The target was a dinitrogenase iron-molybdenum cofactor biosynthesis domain-containing protein.

Target sequence: MKRIALSTFNNRISSRLDSADEIQILTLKDKLVKKTETIRIIPSSPLDKIQQILELNPDVLICGGLTQLCDSKLKNSKINVIPWVKGNTEEVLKEFIEGRLSETELTSEKIN

Starting nanobody, numbered sequentially along its chain: QVQLVESGGGVVQTGDSLMLSCTVSGHTDDVWLMGWFRQTPRKQREFVAAITLLNGTTIYGNSVKGRFTVSRDNAKNMVYLRMNSLKPEDTAVYFCAVSLRVTSTETEESVYDYWGQGTQVTVSS

Computed backbone of the complex, before any changes:
Amino acid sequence: MKRIALSTFNNRISSRLDSADEIQILTLKDKLVKKTETIRIIPSSPLDKIQQILELNPDVLICGGLTQLCDSKLKNSKINVIPWVKGNTEEVLKEFIEGRLSETELTSEKIN
Amino acid sequence: QVQLVESGGGVVQTGDSLMLSCTVSGHTDDVWLMGWFRQTPRKQREFVAAITLLNGTTIYGNSVKGRFTVSRDNAKNMVYLRMNSLKPEDTAVYFCAVSLRVTSTETEESVYDYWGQGTQVTVSS
């Protein structure tokens, strides 16, 4: 099973990770949903928000833009980060499940 | 492990409205997508509408778009299909179905794992 976290705003991937106000976590077995959680991020500094995400300990984090500071902190963890993703949360999940999720412009346009 | 029961079917006149309900029980934590299908006197089931349980995203078949509305009440484990401006062509057995998988093919019968027994809707001229 994998825990897939998405940094979200209004059912979309937040454009910047440090401005996200929710994390949606899906526990998946292949394509099967086993659990869904929505966790509100406490308004705080960018680094405090990243620490909240680290404490959730997801296997994968799908997010939008990252500062160098946020990126550095995440690289010191075991989380597989897929950054610079945009679009509707559910469409992004579909692309991830099908193995088509990437940083490329084509994937972002399809998800949007 | 998921049981589905449709209700609300009946006989109505052209132009009337009707609301179908689907009660979902059992292990509902795993449900991703809930859909409505219908079977007319023709042999093939037709996709009608679907709604996701994460974000409430709705998908409609072309023949019902603008007339039908799918909605949900997660607290009651219920899904609804409100059918407005009914036509004789809408006469069918309506089935509720659920999918446990994240999928791009929400309109295909094959992605739905559990099905109800159906409820008859008949629209008179």
């Amino acid at each position: 099973m994998k825990r897939i976290a998405l940094s979200t705003f209004n059912n979309r991937i937040s454009s910047r990770l440090d401005s996200a106000d929710e994390i949606q976590i899906l526990t998946l077995k292949d394509k099967l949903v086993k659990k869904t959680e929505t966790i509100r991020i406490i308004p705080s500094s960018p680094l405090d928000k990243i620490q909240q995400i680290l404490e959730l300990n997801p296997d994968v984090l799908i997010c939008g833009g990252l500062t160098q500071l946020c990126d550095s902190k995440l690289k010191n963890s075991k989380i597989n980060v897929i950054p610079w993703v945009k679009g509707n949360t559910e469409e992004v999940l579909k692309e991830f499940i099908e193995g088509r999720l990437s940083e490329t412009e084509l994937t972002s346009e399809k998800i949007n | 492990q998921v049981q589905l029961v449709e209700s609300g079917g009946g006989v109505v006149q052209t132009g009337d409205s009707l609301m179908l309900s689907c009660t979902v029980s059992g292990h509902t934590d795993d449900v991703w997508l809930m859909g409505w299908f219908r079977q007319t006197p023709r042999k093939q089931r037709e996709f009608v509408a679907a709604i996701t349980l994460l974000n409430g995203t709705t998908i409609y078949g072309n023949s019902v778009k603008g007339r039908f509305t799918v909605s949900r009440d997660n607290a009651k484990n219920m899904v609804y299909l409100r059918m407005n401006s009914l036509k004789p062509e809408d006469t069918a057995v309506y089935f509720c179905a659920v999918s446990l998988r994240v999928t791009s093919t929400e309109t295909e019968e094959s992605v739905y794992d559990y099905w109800g027994q159906g409820t008859q809707v008949t629209v008179s001229s």

Every structure and every change in binding here was predicted, not measured.

The first variant changed the binder's Thr52 to Arg, in CDR2, and predicted affinity fell sharply. The threonine had rested against the target's Glu90 and hydrogen-bonded to it. With arginine, no reliable binding pose emerged. Its charge complements glutamate, but it was probably too long for this spot.

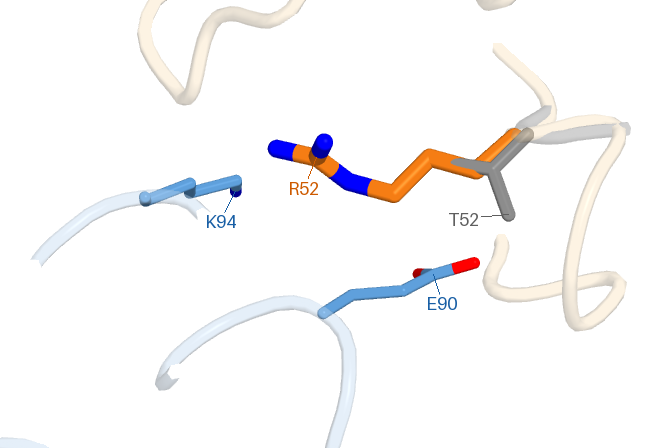
Thr52 to Arg, overlaid on the earlier pose, with the old side chain in gray, the new in orange, and target Glu90 and Lys94 in blue. Here and below, any dashes link polar atoms that lie close in one sampled model; only those that persist from model to model count as bonds in the text.

In CDR3, Val102 to Leu was predicted to destabilize the complex severely. The valine had made a backbone hydrogen bond with target Lys31 and nestled against Leu93, Lys94 and Ile97 on a target helix. Leucine is also hydrophobic but branches farther from the backbone, so the loss of a dependable pose suggested that shape mattered.

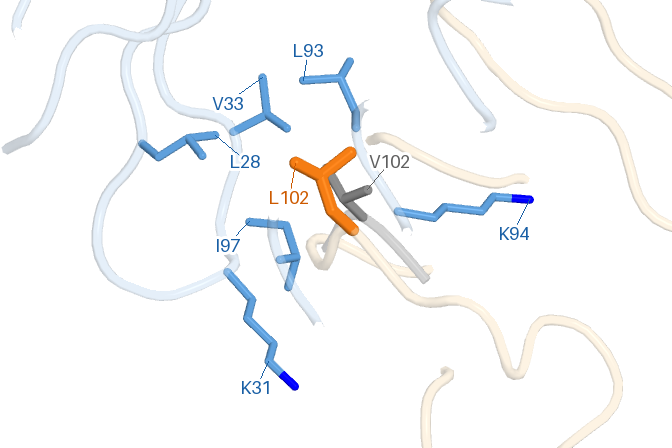
Val102 to Leu, among target Lys31, Leu93, Lys94 and Ile97.

With Thr52 to Asn, predicted affinity again fell steeply, and the binder could not be placed with confidence. Asparagine can donate hydrogen bonds, but perhaps not with the geometry that threonine's hydroxyl offered target Glu90.

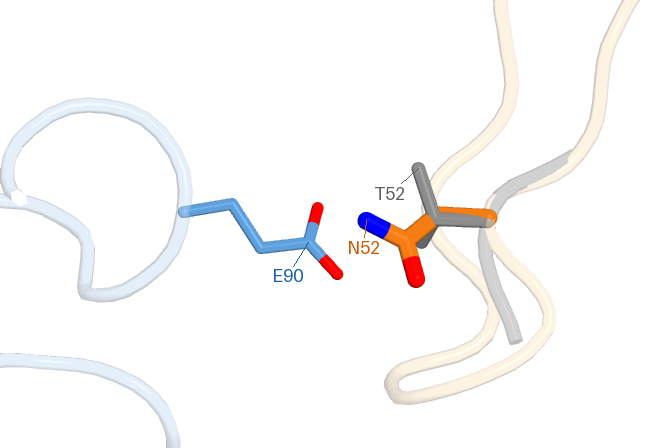
Thr52 to Asn, overlaid on the earlier pose beside target Glu90.

Swapping Glu106 to Tyr in CDR3 brought a large fall in predicted affinity. The glutamate had formed a salt bridge with target Lys94, which neutral tyrosine cannot do. That loss may explain why the pose became uncertain.

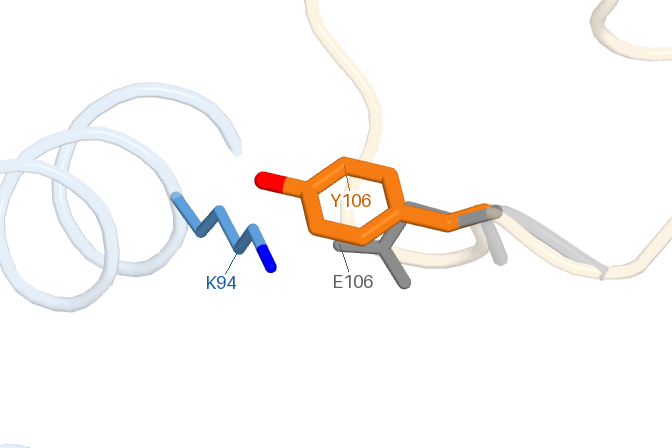
Glu106 to Tyr, overlaid on the earlier pose beside target Lys94.

Thr57 to Arg, in CDR2, was predicted to destabilize the complex, though less drastically. This threonine had also hydrogen-bonded to target Glu90. The variant had no trustworthy pose, hinting again that a long, charged side chain was a poor substitute for a well-placed hydroxyl.

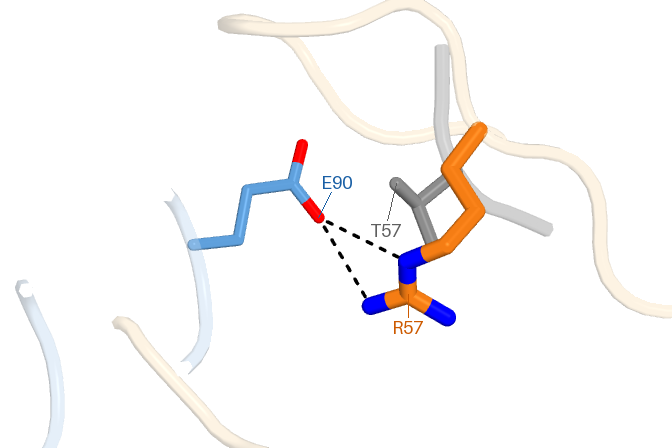
Thr57 to Arg, near target Glu90.

The next variant took CDR3's Arg101 to Asn, and predicted affinity fell a long way. The arginine had lain against target Leu32. A short, polar side chain might cover that leucine less well, but the new pose was too uncertain to tell.

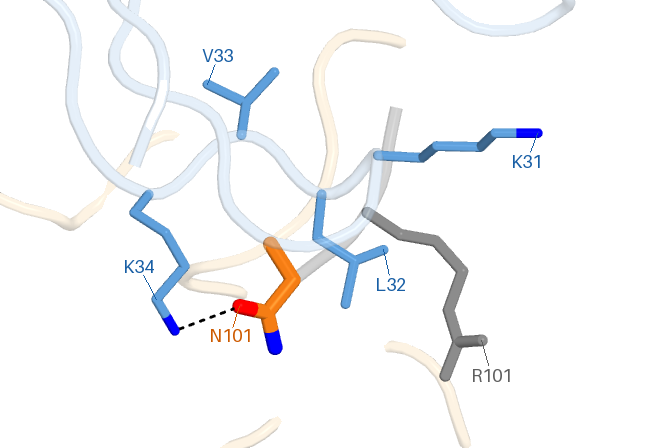
Arg101 to Asn, with target Lys31, Leu32, Val33 and Lys34.

Three binder swaps then came together, Leu54 to Met, Leu100 to Pro and Thr103 to Leu, and were predicted to destabilize the complex greatly. Leu54 had touched target Gln24, Leu100 had shared a backbone hydrogen bond with Val33 on a target strand, and Thr103 had only grazed target Lys94. Proline lacks a backbone NH and restricts the chain's shape, which made it a plausible culprit. With no reliable pose, however, the three effects could not be separated.

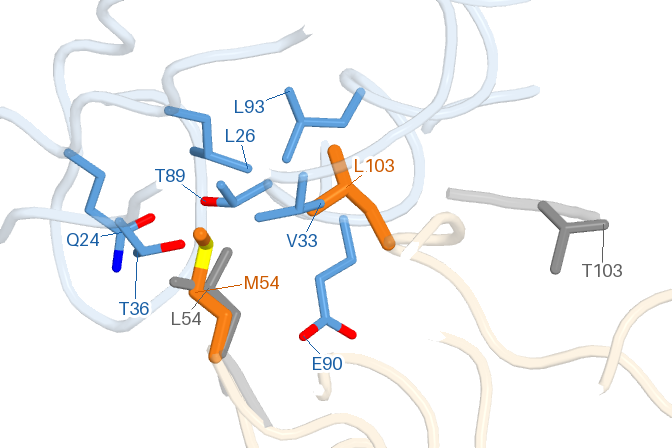
Leu54 to Met and Thr103 to Leu, overlaid on the earlier pose with target Gln24, Leu26, Val33 and Glu90.

Another variant combined Asp30 to Asn, Leu54 to Phe and Ser104 to Gly, and predicted affinity fell heavily. Asp30, in CDR1, had leaned on target Lys34 and formed a salt bridge with it, while Ser104 had scarcely reached target Lys94. The lost charge, a bulky ring beside target Gln24 or a more flexible CDR3 could each have contributed, and the binder's placement was too doubtful to decide among them.

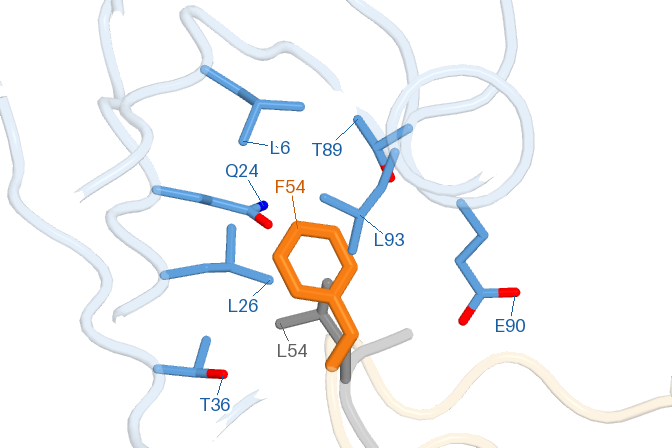
Leu54 to Phe, among target Gln24, Leu26, Thr36 and Glu90.

Val102 to Gly was predicted to destabilize the complex badly, and it left no convincing pose. Glycine could in principle keep the backbone bond to target Lys31, but it has no side chain to set against target Leu93 and Ile97. Filling that hydrophobic patch therefore seemed important, although glycine's flexibility may also have played a part.

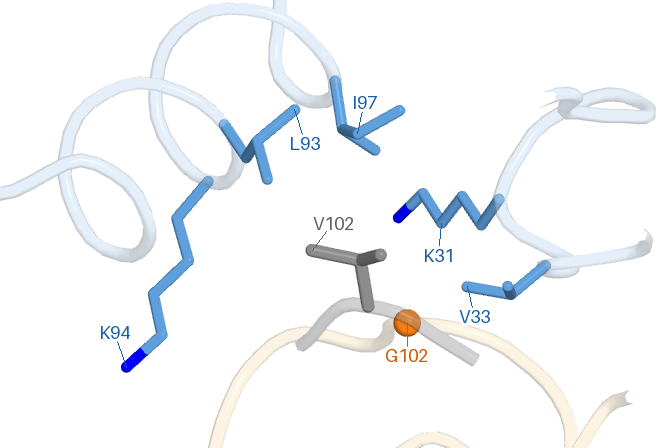
Val102 to Gly, overlaid on the earlier pose with target Lys31, Leu93 and Ile97.

With Arg101 to Ala, predicted affinity fell, by less than it had with asparagine. Alanine lacks arginine's long stem for meeting target Leu32, and the binder's placement was again unclear. Since the smaller replacement cost less, length alone did not seem to be the explanation.

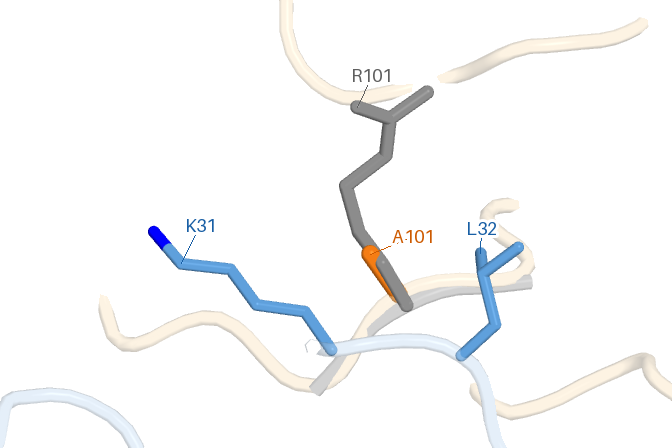
Arg101 to Ala, beside target Lys31 and Leu32.

Changing Val102 to Phe produced a steep fall in predicted affinity. The valine's fit against the target helix gave way to an uncertain pose. Taken with leucine and glycine, this suggested a site selective for both size and shape, where an aromatic ring was probably too bulky.

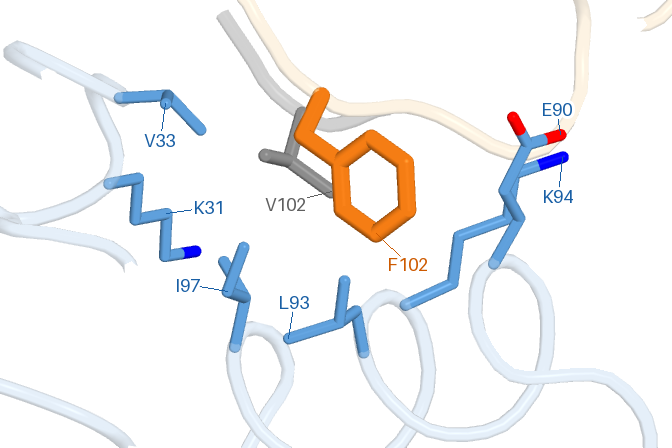
Val102 to Phe, among target Val33, Leu93, Lys94 and Ile97.

In CDR2, Asn55 to Ser was predicted to destabilize the complex strongly. The asparagine had sat against target Asn11 and Glu90, with a backbone hydrogen bond to the latter. Serine is polar too, but may have been too short to reach both residues. No dependable pose was available to check that idea.

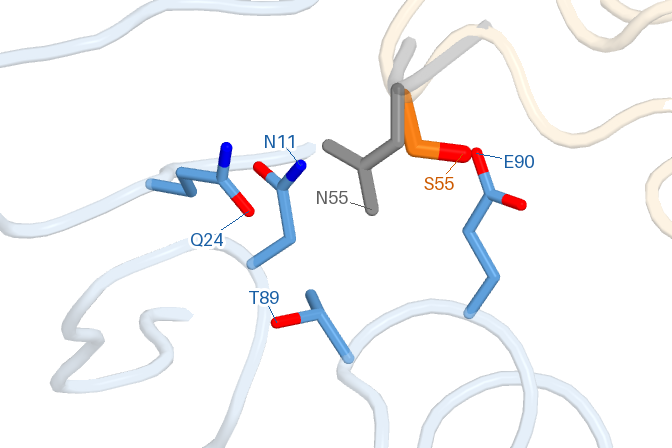
Asn55 to Ser, overlaid on the earlier pose with target Asn11, Thr89 and Glu90.

The following variant carried Leu54 to Val, Asn55 to Asp and Val102 to Leu, and predicted affinity fell far below that of the working design, still the starting sequence. Its pose was unreliable. Valine shortened the side chain facing target Gln24, and aspartate would have brought a negative charge close to target Glu90. The leucine swap had already been very costly alone, so the other two could not be judged.

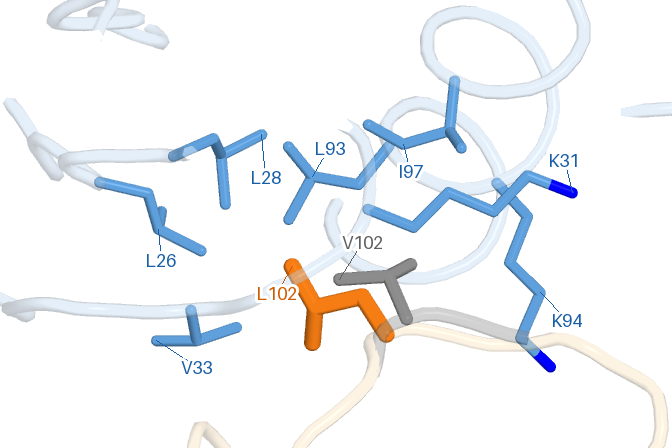
Val102 to Leu, overlaid on the earlier pose with target Val33, Leu93 and Ile97.

With Ser104 to Arg, in CDR3, predicted affinity rose. Where serine had only brushed target Lys94, arginine lay against target Lys94 and Glu98 and formed salt bridges with target Glu91, Glu95 and Glu98. It also came near the target's Arg100, but attraction to the acidic cluster apparently outweighed that repulsion. This variant became the working design.

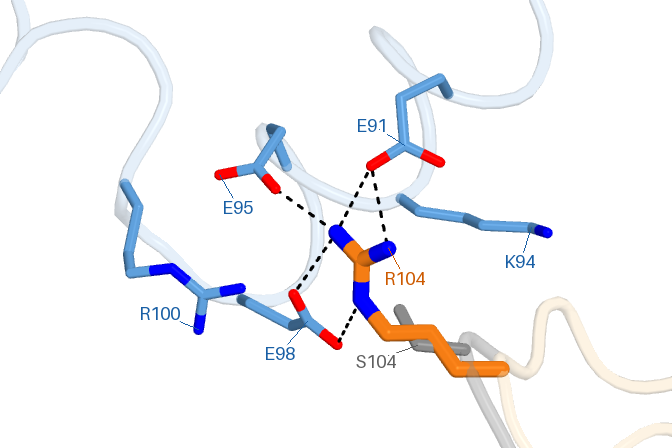
Ser104 to Arg, with target Glu91, Lys94, Glu95, Glu98 and Arg100.

In CDR1, Asp30 to Glu was predicted to stabilize the complex. The aspartate had paired with target Lys34, whereas glutamate rested on target Val33 and Lys35 and made a backbone-to-backbone hydrogen bond with Val33. The binder's Asp29 took over the contact and salt bridge with Lys34. Elsewhere, Trp32 lost touch with target Glu90, Val102 with target Lys94, and Arg104 gave up its bridge to target Glu91. One extra methylene seemed to let the loop settle better along the target strand, and the swap joined Arg104 in the working design.

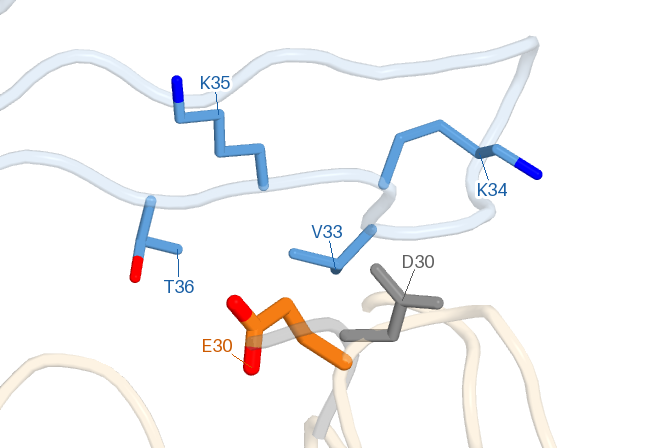
Asp30 to Glu, alongside target Val33, Lys34, Lys35 and Thr36.

Taking Glu106 to Ala made predicted affinity fall sharply. The salt bridge with target Lys94 disappeared, and alanine made no lasting contact in its place. A large neutral residue and a small one had now both fared poorly here, which pointed to the negative charge as the feature that mattered. The working design kept its glutamate.

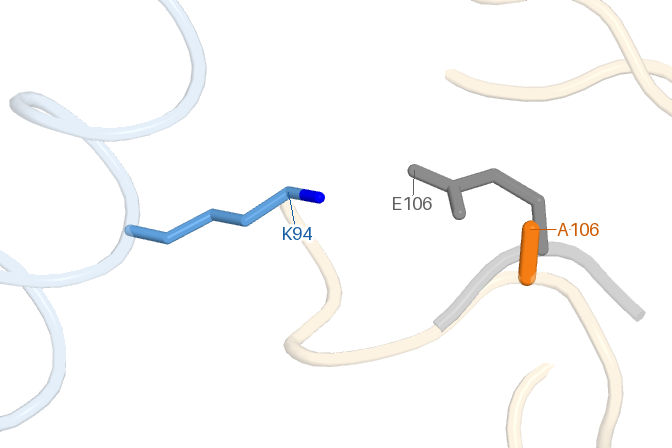
Glu106 to Ala, beside target Lys94.

A variant combining Asp29 to Val, Arg101 to Ser and Val102 to Ile was predicted to stabilize the complex. Val29 gave up the salt bridge to target Lys34 but still lay against that residue, and it also reached target Leu32. Ser101 only skimmed target Lys31 and Leu32, on which the arginine had rested. Ile102 kept the backbone bond to target Lys31 and the contacts with Leu93 and Ile97, and added one with target Val33. Unlike leucine, isoleucine branches at the same carbon as valine, so it may have extended the fit without disturbing it.

Around these swaps, the binder's Trp32 regained target Glu90 and its Leu53 met target Val33, while Glu30 left target Lys35 and Leu100 lost its backbone bond to target Val33. Val29 may have made up for the missing arginine at Leu32, but no single swap could be credited. All three entered the working design.

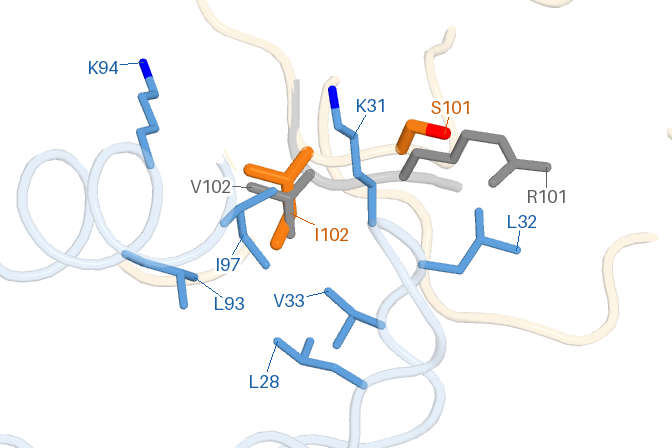
Val102 to Ile and Arg101 to Ser, with target Lys31, Leu32, Val33, Leu93 and Ile97.

Gly56 to Asn, in CDR2, left predicted affinity essentially unchanged. Both residues made only glancing contact with target Glu90, and the binder's Leu54 traded target Gln24 for Thr36. The added side chain seemed to have little to do, and the swap was not kept.

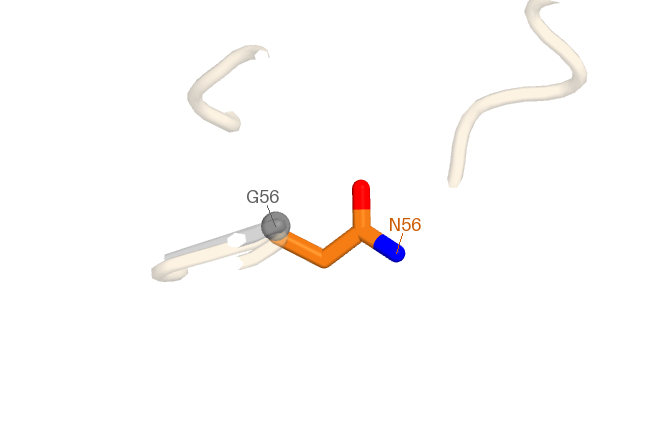
Gly56 to Asn, with no target residue close enough to be drawn.

The best design overall thus carried five swaps: Asp29 to Val, Asp30 to Glu, Arg101 to Ser, Val102 to Ile and Ser104 to Arg. Its predicted affinity had risen far above that of the starting nanobody, and its interface was modelled with moderate confidence.

Final sequence: QVQLVESGGGVVQTGDSLMLSCTVSGHTVEVWLMGWFRQTPRKQREFVAAITLLNGTTIYGNSVKGRFTVSRDNAKNMVYLRMNSLKPEDTAVYFCAVSLSITRTETEESVYDYWGQGTQVTVSS

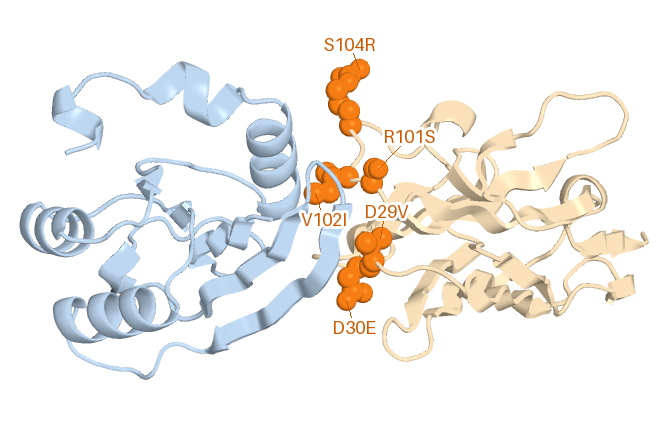
The whole final complex, with the target in pale blue, the binder in pale orange and the side chains that differ from the start as orange spheres.

The predictions favored a binder that surrounded target Glu90 with compact polar residues from CDR2. Thr52 and Thr57 supplied hydrogen bonds to it, and Asn55 also reached target Asn11 and Thr89. Beside them, Leu54 covered target Gln24 and Leu26, though it was never changed alone. On the hydrophobic surface of target Val33, Leu93 and Ile97, they favored valine or isoleucine at binder position 102, accompanied by Trp32 and Leu53. Along the target strand, the preferred arrangement had Glu30 bonded through its backbone to target Val33, with Val29 over target Leu32 and Lys34.

Among charges, the predictions favored glutamate at binder position 106, facing target Lys94, and arginine at 104, although that arginine's salt bridges were not among the final model's main contacts. They argued against arginine at 52 or 57, asparagine at 52, serine at 55, a neutral residue at 106, and glycine, leucine or phenylalanine at 102. Replacing Arg101 alone lowered predicted affinity both times, and serine was accepted there in the company of Val29 and Ile102.